# Changing a nanobody's interface with a bacterial transcriptional regulator

The target is a bacterial transcriptional regulator, or possibly one domain of it. The site spans a helix with both acidic and hydrophobic side chains, neighbouring strands and nearby loops.

Target sequence: MVKRTPKRRSIIKTVDEEYKLTKPRKGAKLRREVWQSEDGEVVRYNLAYINHRICGRDNGRVLGYDNSHEGHHRHFMGSVEPVLFDSYETIVQRFEDEPAGMWRKEDEQAKSQGYRGHRNR

The binder is a 118-residue nanobody that meets the site through its CDR loops.

Starting sequence: QVQLVESGGGLVQPGGSLRLSCVASGFTVISFKTNWFRQAPGKEREFVAGVRFLSGSTYYADSVKGRFTVSRDDAKNTVYLQMNSLKPEDTGVYYCKRLDVNTGRDLWGQGTQVTVSS

Modelled complex:
Amino acid sequence: MVKRTPKRRSIIKTVDEEYKLTKPRKGAKLRREVWQSEDGEVVRYNLAYINHRICGRDNGRVLGYDNSHEGHHRHFMGSVEPVLFDSYETIVQRFEDEPAGMWRKEDEQAKSQGYRGHRNR
Amino acid sequence: QVQLVESGGGLVQPGGSLRLSCVASGFTVISFKTNWFRQAPGKEREFVAGVRFLSGSTYYADSVKGRFTVSRDDAKNTVYLQMNSLKPEDTGVYYCKRLDVNTGRDLWGQGTQVTVSS
């Protein structure tokens, strides 16, 4: 019978990206952080869309996914909820798909609430 | 100023192949997704295929699955649409759309004509 002893894994931050958005979302940003074990397994991640103009809670996180506290969580407009985890790839796909609809809503709300120095035709 | 430019369209016989390119001019553009759409005369623009930036996953409309392949060359800031086994119903103007993560806006190309005819 073969005994198995858990091995301590070295974890390296392999992705640390920040993208500052411009008009019409000047001041907002996207953040992606990933930590991987030596065998390439993603063990920790943080994906965020931050816009302090539309979200005053949760450090401005309009949309986010992370597992930095026990379990996997989705952040949305100040609320935090557990998410069912299938794979990091599935989480990334959700993060890639959701912002377009949010940005469309932000643009519609900006029109209904007034003007933003842009008068170009 | 960022522009998307499609190229590679043309006239081809049924069963033929074409490769379309979608390139952003002026600077490197990081996108969440790049999607291909097509529009035949008198019809609405329809989704064809796409690729996600972070995951790299590709996805296809049922009508083109198995015949079309999307790929990327990040060094050239280019997305390709390889179209094989072309049919007359594939005829139309092909557009690429990129979701520019720097601005949070969709960018559209001007389109490239694909005509599949005997």

Residues are numbered sequentially along each chain, not by an antibody scheme. Every verdict on binding comes from evaluating a predicted structure, so structures and outcomes alike are computed, not measured. Each round changes the reference, the best design so far, and is compared with it.

## Round 1: F32L + N102Q

In the binder's CDR1, F32 packs against target L30, F95 and E96. In CDR3, N102 forms a backbone-to-backbone hydrogen bond with target T22. The predicted effect is positive, and both changes enter the reference.

L32 keeps target L30 and now meets P99 and W103, while Q102 only grazes T22. Leucine may fit this hydrophobic patch better, but neither change can be credited alone.

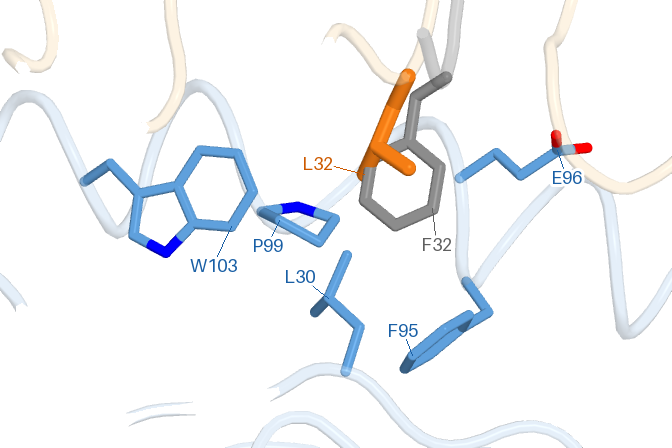
F32L near target L30, F95, P99 and W103, with the old side chain gray, the new one orange and target residues blue. Here and below, any dashes link polar atoms that lie close in one sampled model; a bond that most other predictions lack is treated as absent in the text.

## Round 2: R52Y + S55W

Both positions lie in CDR2. Binder R52 rests on target Q93 and E96 and forms a salt bridge with D97. Binder S55 touches target V92 and hydrogen-bonds to E96 through backbone and side chain. By the model, the variant is far less likely to bind.

No reliable pose emerges. Lost charge, added bulk or both could be responsible.

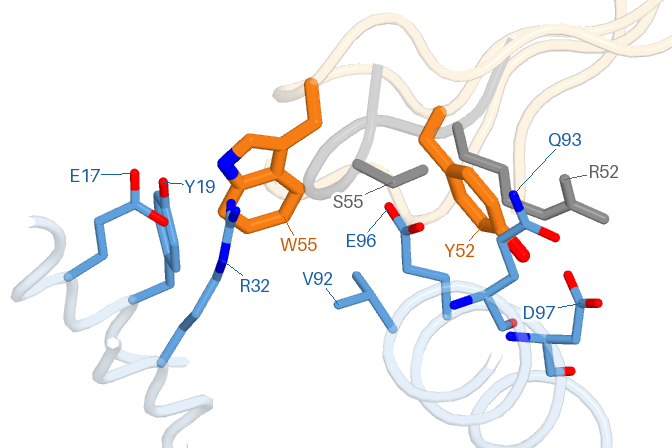
R52Y + S55W overlaid on the earlier pose, near target V92, Q93, E96 and D97.

## Round 3: R52F + S55H

The same binder pair, which grips target E96 and D97, receives smaller rings. The predicted effect is strongly negative.

The model cannot place this nanobody with confidence. Phenylalanine cannot form a salt bridge, and histidine may not reproduce serine's short hydrogen bond.

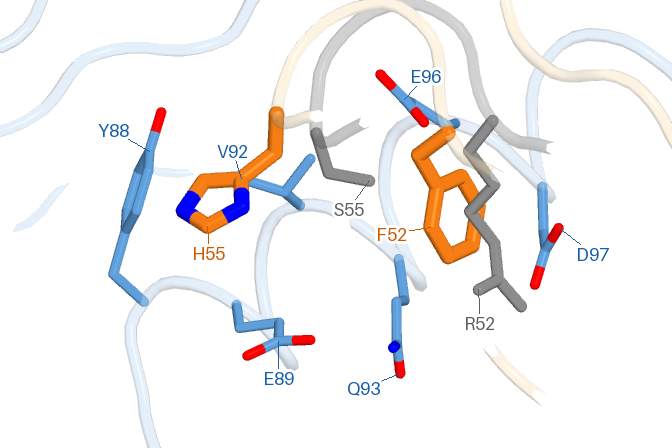
R52F + S55H beside target V92, Q93, E96 and D97.

## Round 4: L54K + G104W

Binder L54, in CDR2, lies against target R32, V92, F95 and E96, its backbone bonded to E96. G104, in CDR3, just brushes target R25. Together the changes have a large negative predicted effect.

The pose is uncertain. Lysine may be unwelcome beside the target's positive R32, or tryptophan may disrupt CDR3.

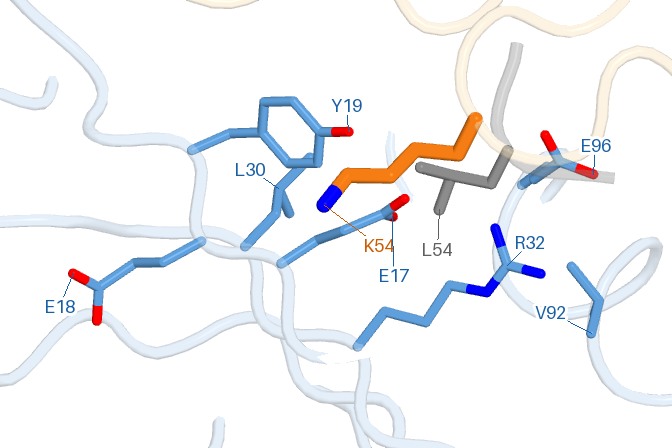
L54K overlaid on the earlier pose, among target Y19, L30, R32, V92 and E96.

## Round 5: G104Y

Binder G104, with its slight contact to target R25, now changes alone. Binding becomes much less likely, by the model.

No dependable pose results. So faint a contact explains little, but the loop may need glycine's flexibility or small size, which would also fit round 4.

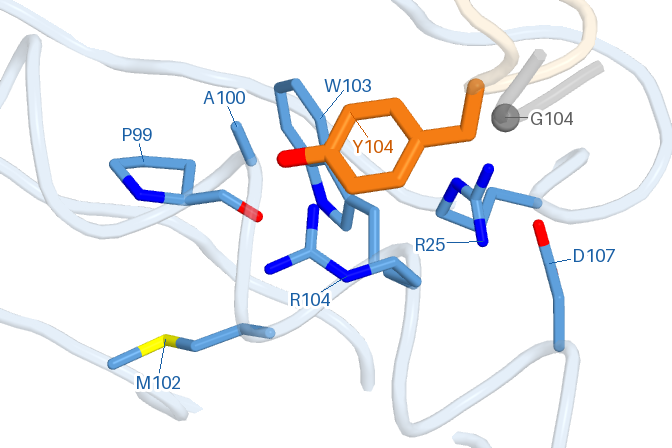
G104Y overlaid on the earlier pose, near target R25, P99 and W103.

## Round 6: S55T

Threonine adds a methyl group to binder S55, which touches target V92 and bonds to E96. The predicted effect is sharply negative.

Although the hydroxyl remains, the model finds no convincing pose. A branched side chain may crowd the helix or strain the loop.

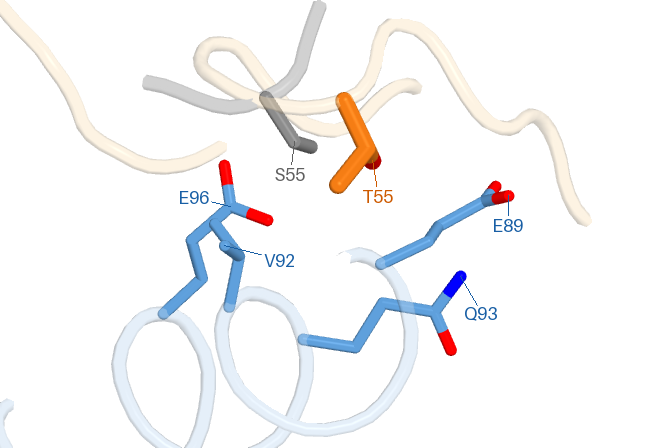
S55T next to target V92, Q93 and E96.

## Round 7: S57F

Binder S57, in CDR2, sits against target Q93. With phenylalanine here, the model rates the nanobody far less likely to bind.

F57 still touches Q93, so the contacts do not explain the drop. A small polar residue may suit this polar neighbour better.

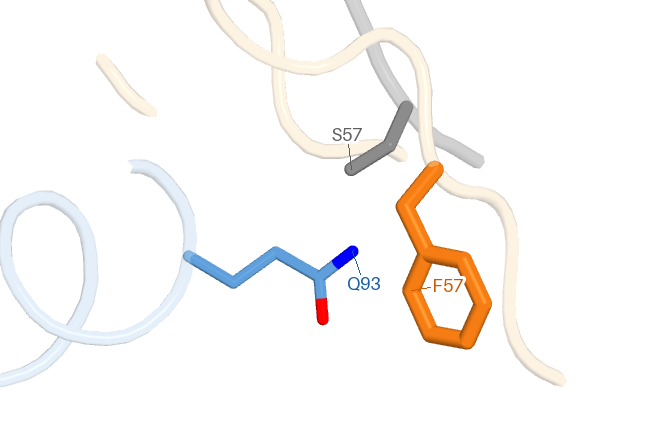
S57F beside target Q93.

## Round 8: R52S + T103S

Binder R52 supplies a salt bridge to target D97, while T103 in CDR3 lightly touches target K23, P24 and R25. The pair's predicted effect is heavily negative.

The binder's placement is unresolved. Losing the salt bridge is the likelier cause, though T103S may contribute.

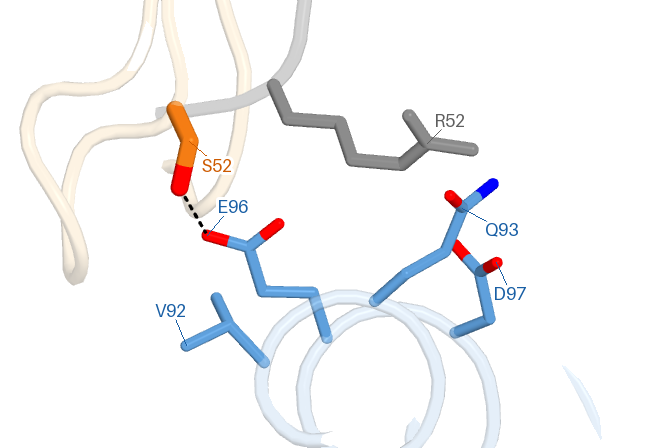
R52S near target V92, Q93, E96 and D97.

## Round 9: L54F

Binder L54 sits between the target's strand residue R32 and helix residues V92, F95 and E96. This variant is more likely to bind, by the model, and becomes the reference.

F54 keeps the backbone bond to target E96 and packs against R32, E96 and now Y19. A flat ring plausibly makes fuller contact with tyrosine and arginine than leucine does.

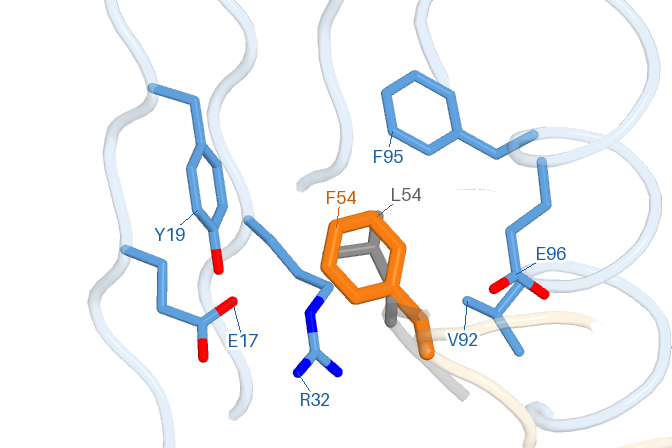
L54F among target Y19, R32, V92, F95 and E96.

## Round 10: V101L

Binder V101, in CDR3, contacts target Y19 and L30. The predicted effect of lengthening it is positive, so L101 is carried forward.

The pose shifts. L101 packs against target L30, Y49 and P99 and makes backbone hydrogen bonds to Y49 and N51. Binder I30 gains target K20, L21 and A28, while the binder gives up some contacts with target T22, Q93 and P99. The longer side chain probably seats the nanobody more closely against the strands.

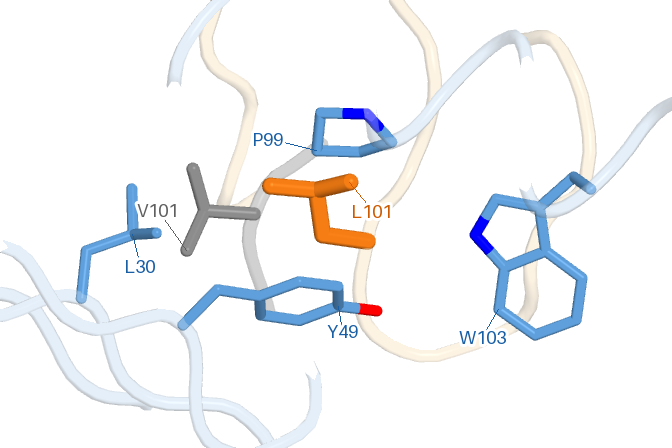
V101L near target L30, Y49, P99 and W103, with the old binder overlaid on the new pose.

## Round 11: R52E + F53L

Binder R52 pairs with target D97. Its neighbour F53 lies on target Y19 and bonds to E96 through the backbone. The model makes this variant far less likely to bind.

It yields no trustworthy pose. Glutamate would be expected to repel the target's acidic E96 and D97, although F53L may share the blame.

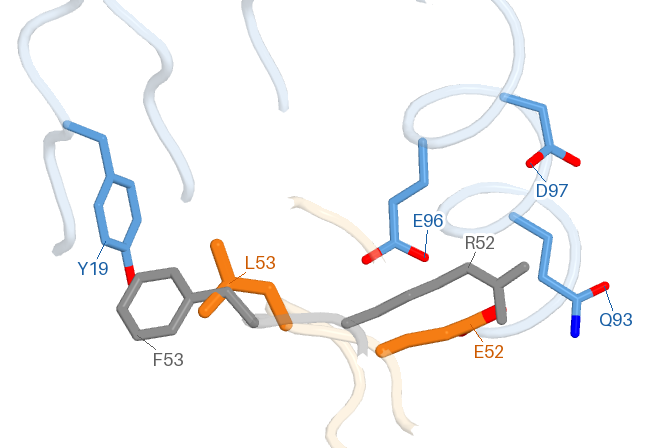
R52E + F53L near target Y19, Q93, E96 and D97.

## Round 12: F53L + F54L

Both binder rings touch target Y19, and F54 now also contacts L30, R32, F95 and E96. Replacing the two has a negative predicted effect.

The backbone bonds to target R32 and E96 survive, but neither leucine reaches Y19, and L54 misses L30. Binder L32 and L99 gain target P99, apparently without compensating. Aromatic packing on Y19 seems valuable, as round 9 suggested.

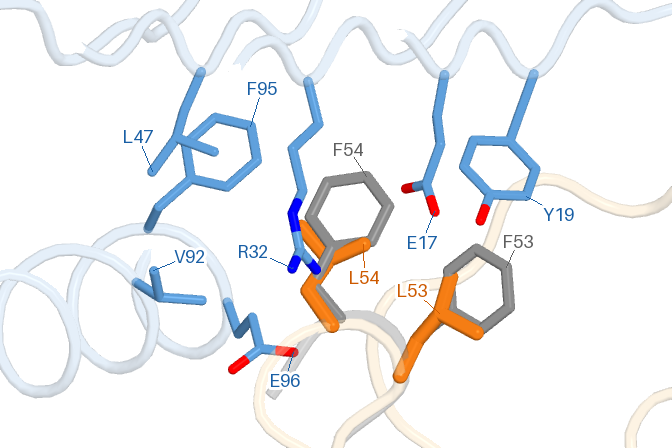
F53L + F54L among target Y19, R32, F95 and E96.

## Round 13: R52Y

Binder R52, salt-bridged to target D97, now changes alone. The predicted effect is negative and large.

Y52 packs on target Q93, E96 and D97 and hydrogen-bonds to D97. The pose moves: binder I30 loses target K20 and A28, and F54 loses its backbone bond to R32. A neutral hydrogen bond appears to be a poor substitute for a charge pair.

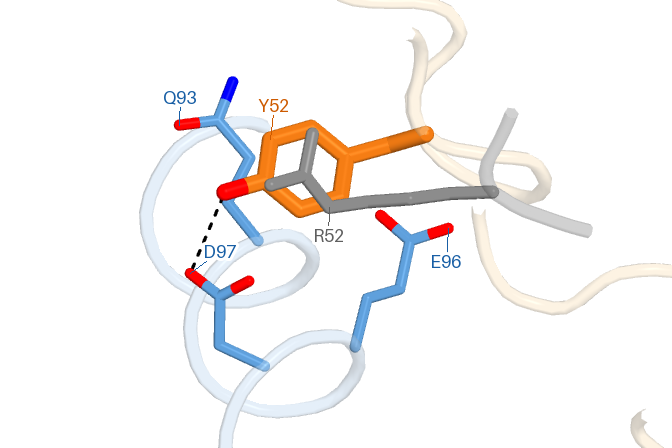
R52Y beside target Q93, E96 and D97.

## Round 14: Q102S

In the reference, binder Q102 packs against target L21, G27 and R53, with a backbone hydrogen bond to N51. The serine variant is less likely to bind, by the model.

In a shifted pose, S102 bonds to target T22 and R25 instead. Binder L101 gains target W103, but I30 loses K20, A28 and L30. Glutamine's length may help hold the arrangement against the strands.

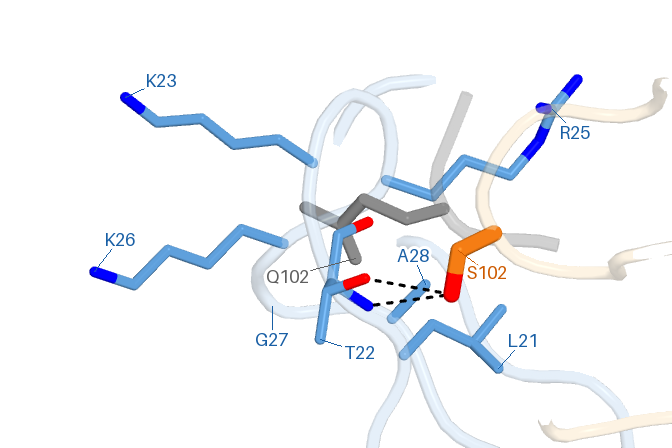
Q102S near target L21, T22, R25 and G27.

## Round 15: N35P

Binder N35, at the end of CDR1, makes no lasting contact with the target. The predicted effect is about neutral, and the reference keeps asparagine.

P35 makes no lasting contact either. Binder F54 loses its backbone bond to target R32, and Q102 loses G27 and R53, suggesting that not every contact is decisive.

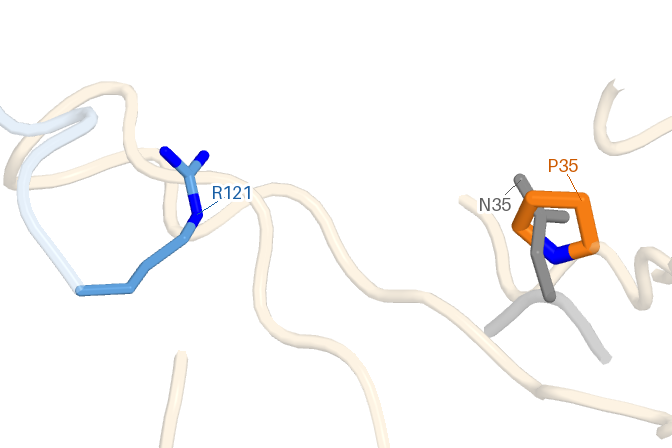
N35P with target R121.

## Round 16: S55R

Binder S55 is held to target E96 by backbone and side-chain hydrogen bonds. Arginine makes binding far less likely, by the model.

No well-defined pose is found, despite a charge that complements E96. As with the other replacements here, the likely problem is a side chain larger than serine.

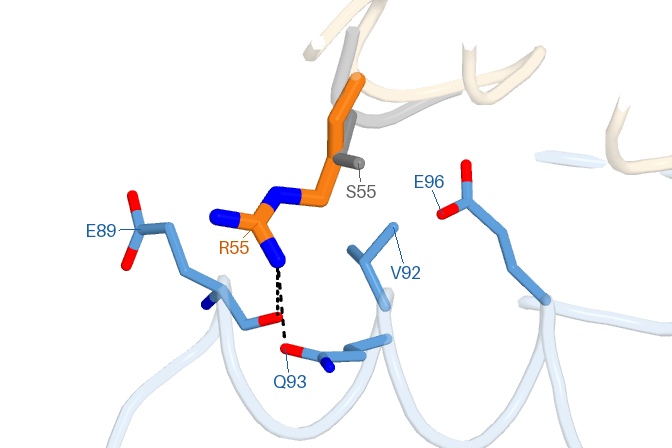
S55R near target E89, V92, Q93 and E96.

## Round 17: R52H

Histidine replaces binder R52, which lies across target Q93 and E96 and pairs with D97. The predicted effect is strongly negative.

H52 hydrogen-bonds to target D97 but forms no salt bridge. The pose shifts, adding some helix contacts while binder I30 loses target K20, L21 and A28. Shorter and mostly uncharged, histidine probably cannot anchor the loop as arginine does.

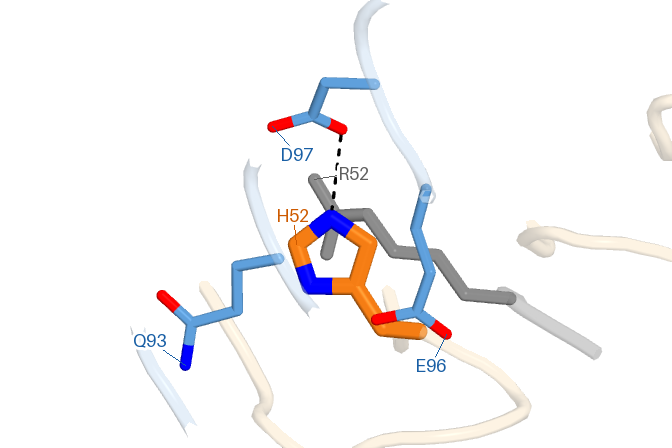
R52H beside target Q93, E96 and D97.

## The resulting design: F32L + L54F + V101L + N102Q

The best design is the reference set in round 10. By the model, it is far more likely to bind than the starting nanobody, and its predicted interface is confident.

Final sequence: QVQLVESGGGLVQPGGSLRLSCVASGFTVISLKTNWFRQAPGKEREFVAGVRFFSGSTYYADSVKGRFTVSRDDAKNTVYLQMNSLKPEDTGVYYCKRLDLQTGRDLWGQGTQVTVSS

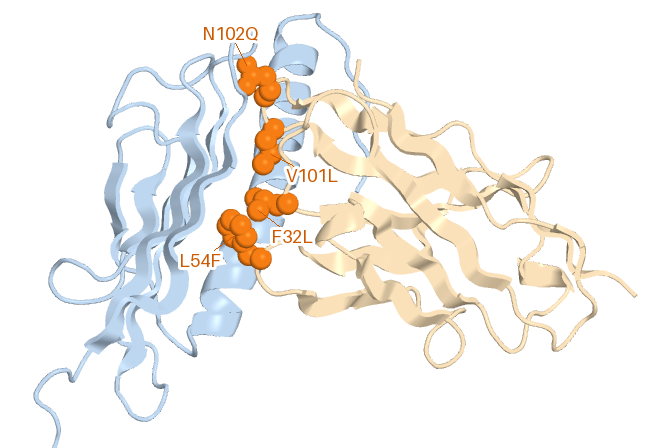
The final complex, with the target pale blue, the binder pale orange and side chains that differ from the start as orange spheres.

## What this target wants from a binder

At the target's acidic helix, the predictions favor positive charge and a close fit. Binder K33 and R52 form salt bridges with target D97, though only R52 was varied. Serine suits binder position 55, against target E96, and position 57, against Q93.

Across the strands and adjoining helix, they favor hydrophobic packing. Binder F53 and F54 cover target Y19, while I30, L32 and L101 gather around target L30, and binder L99 meets target W103. Glutamine is preferred to serine at binder position 102, beside the target's loops.

The predictions argue against removing the charge at binder position 52, enlarging S55 even slightly, placing a ring at 57 or 104, or trading both CDR2 phenylalanines for leucine.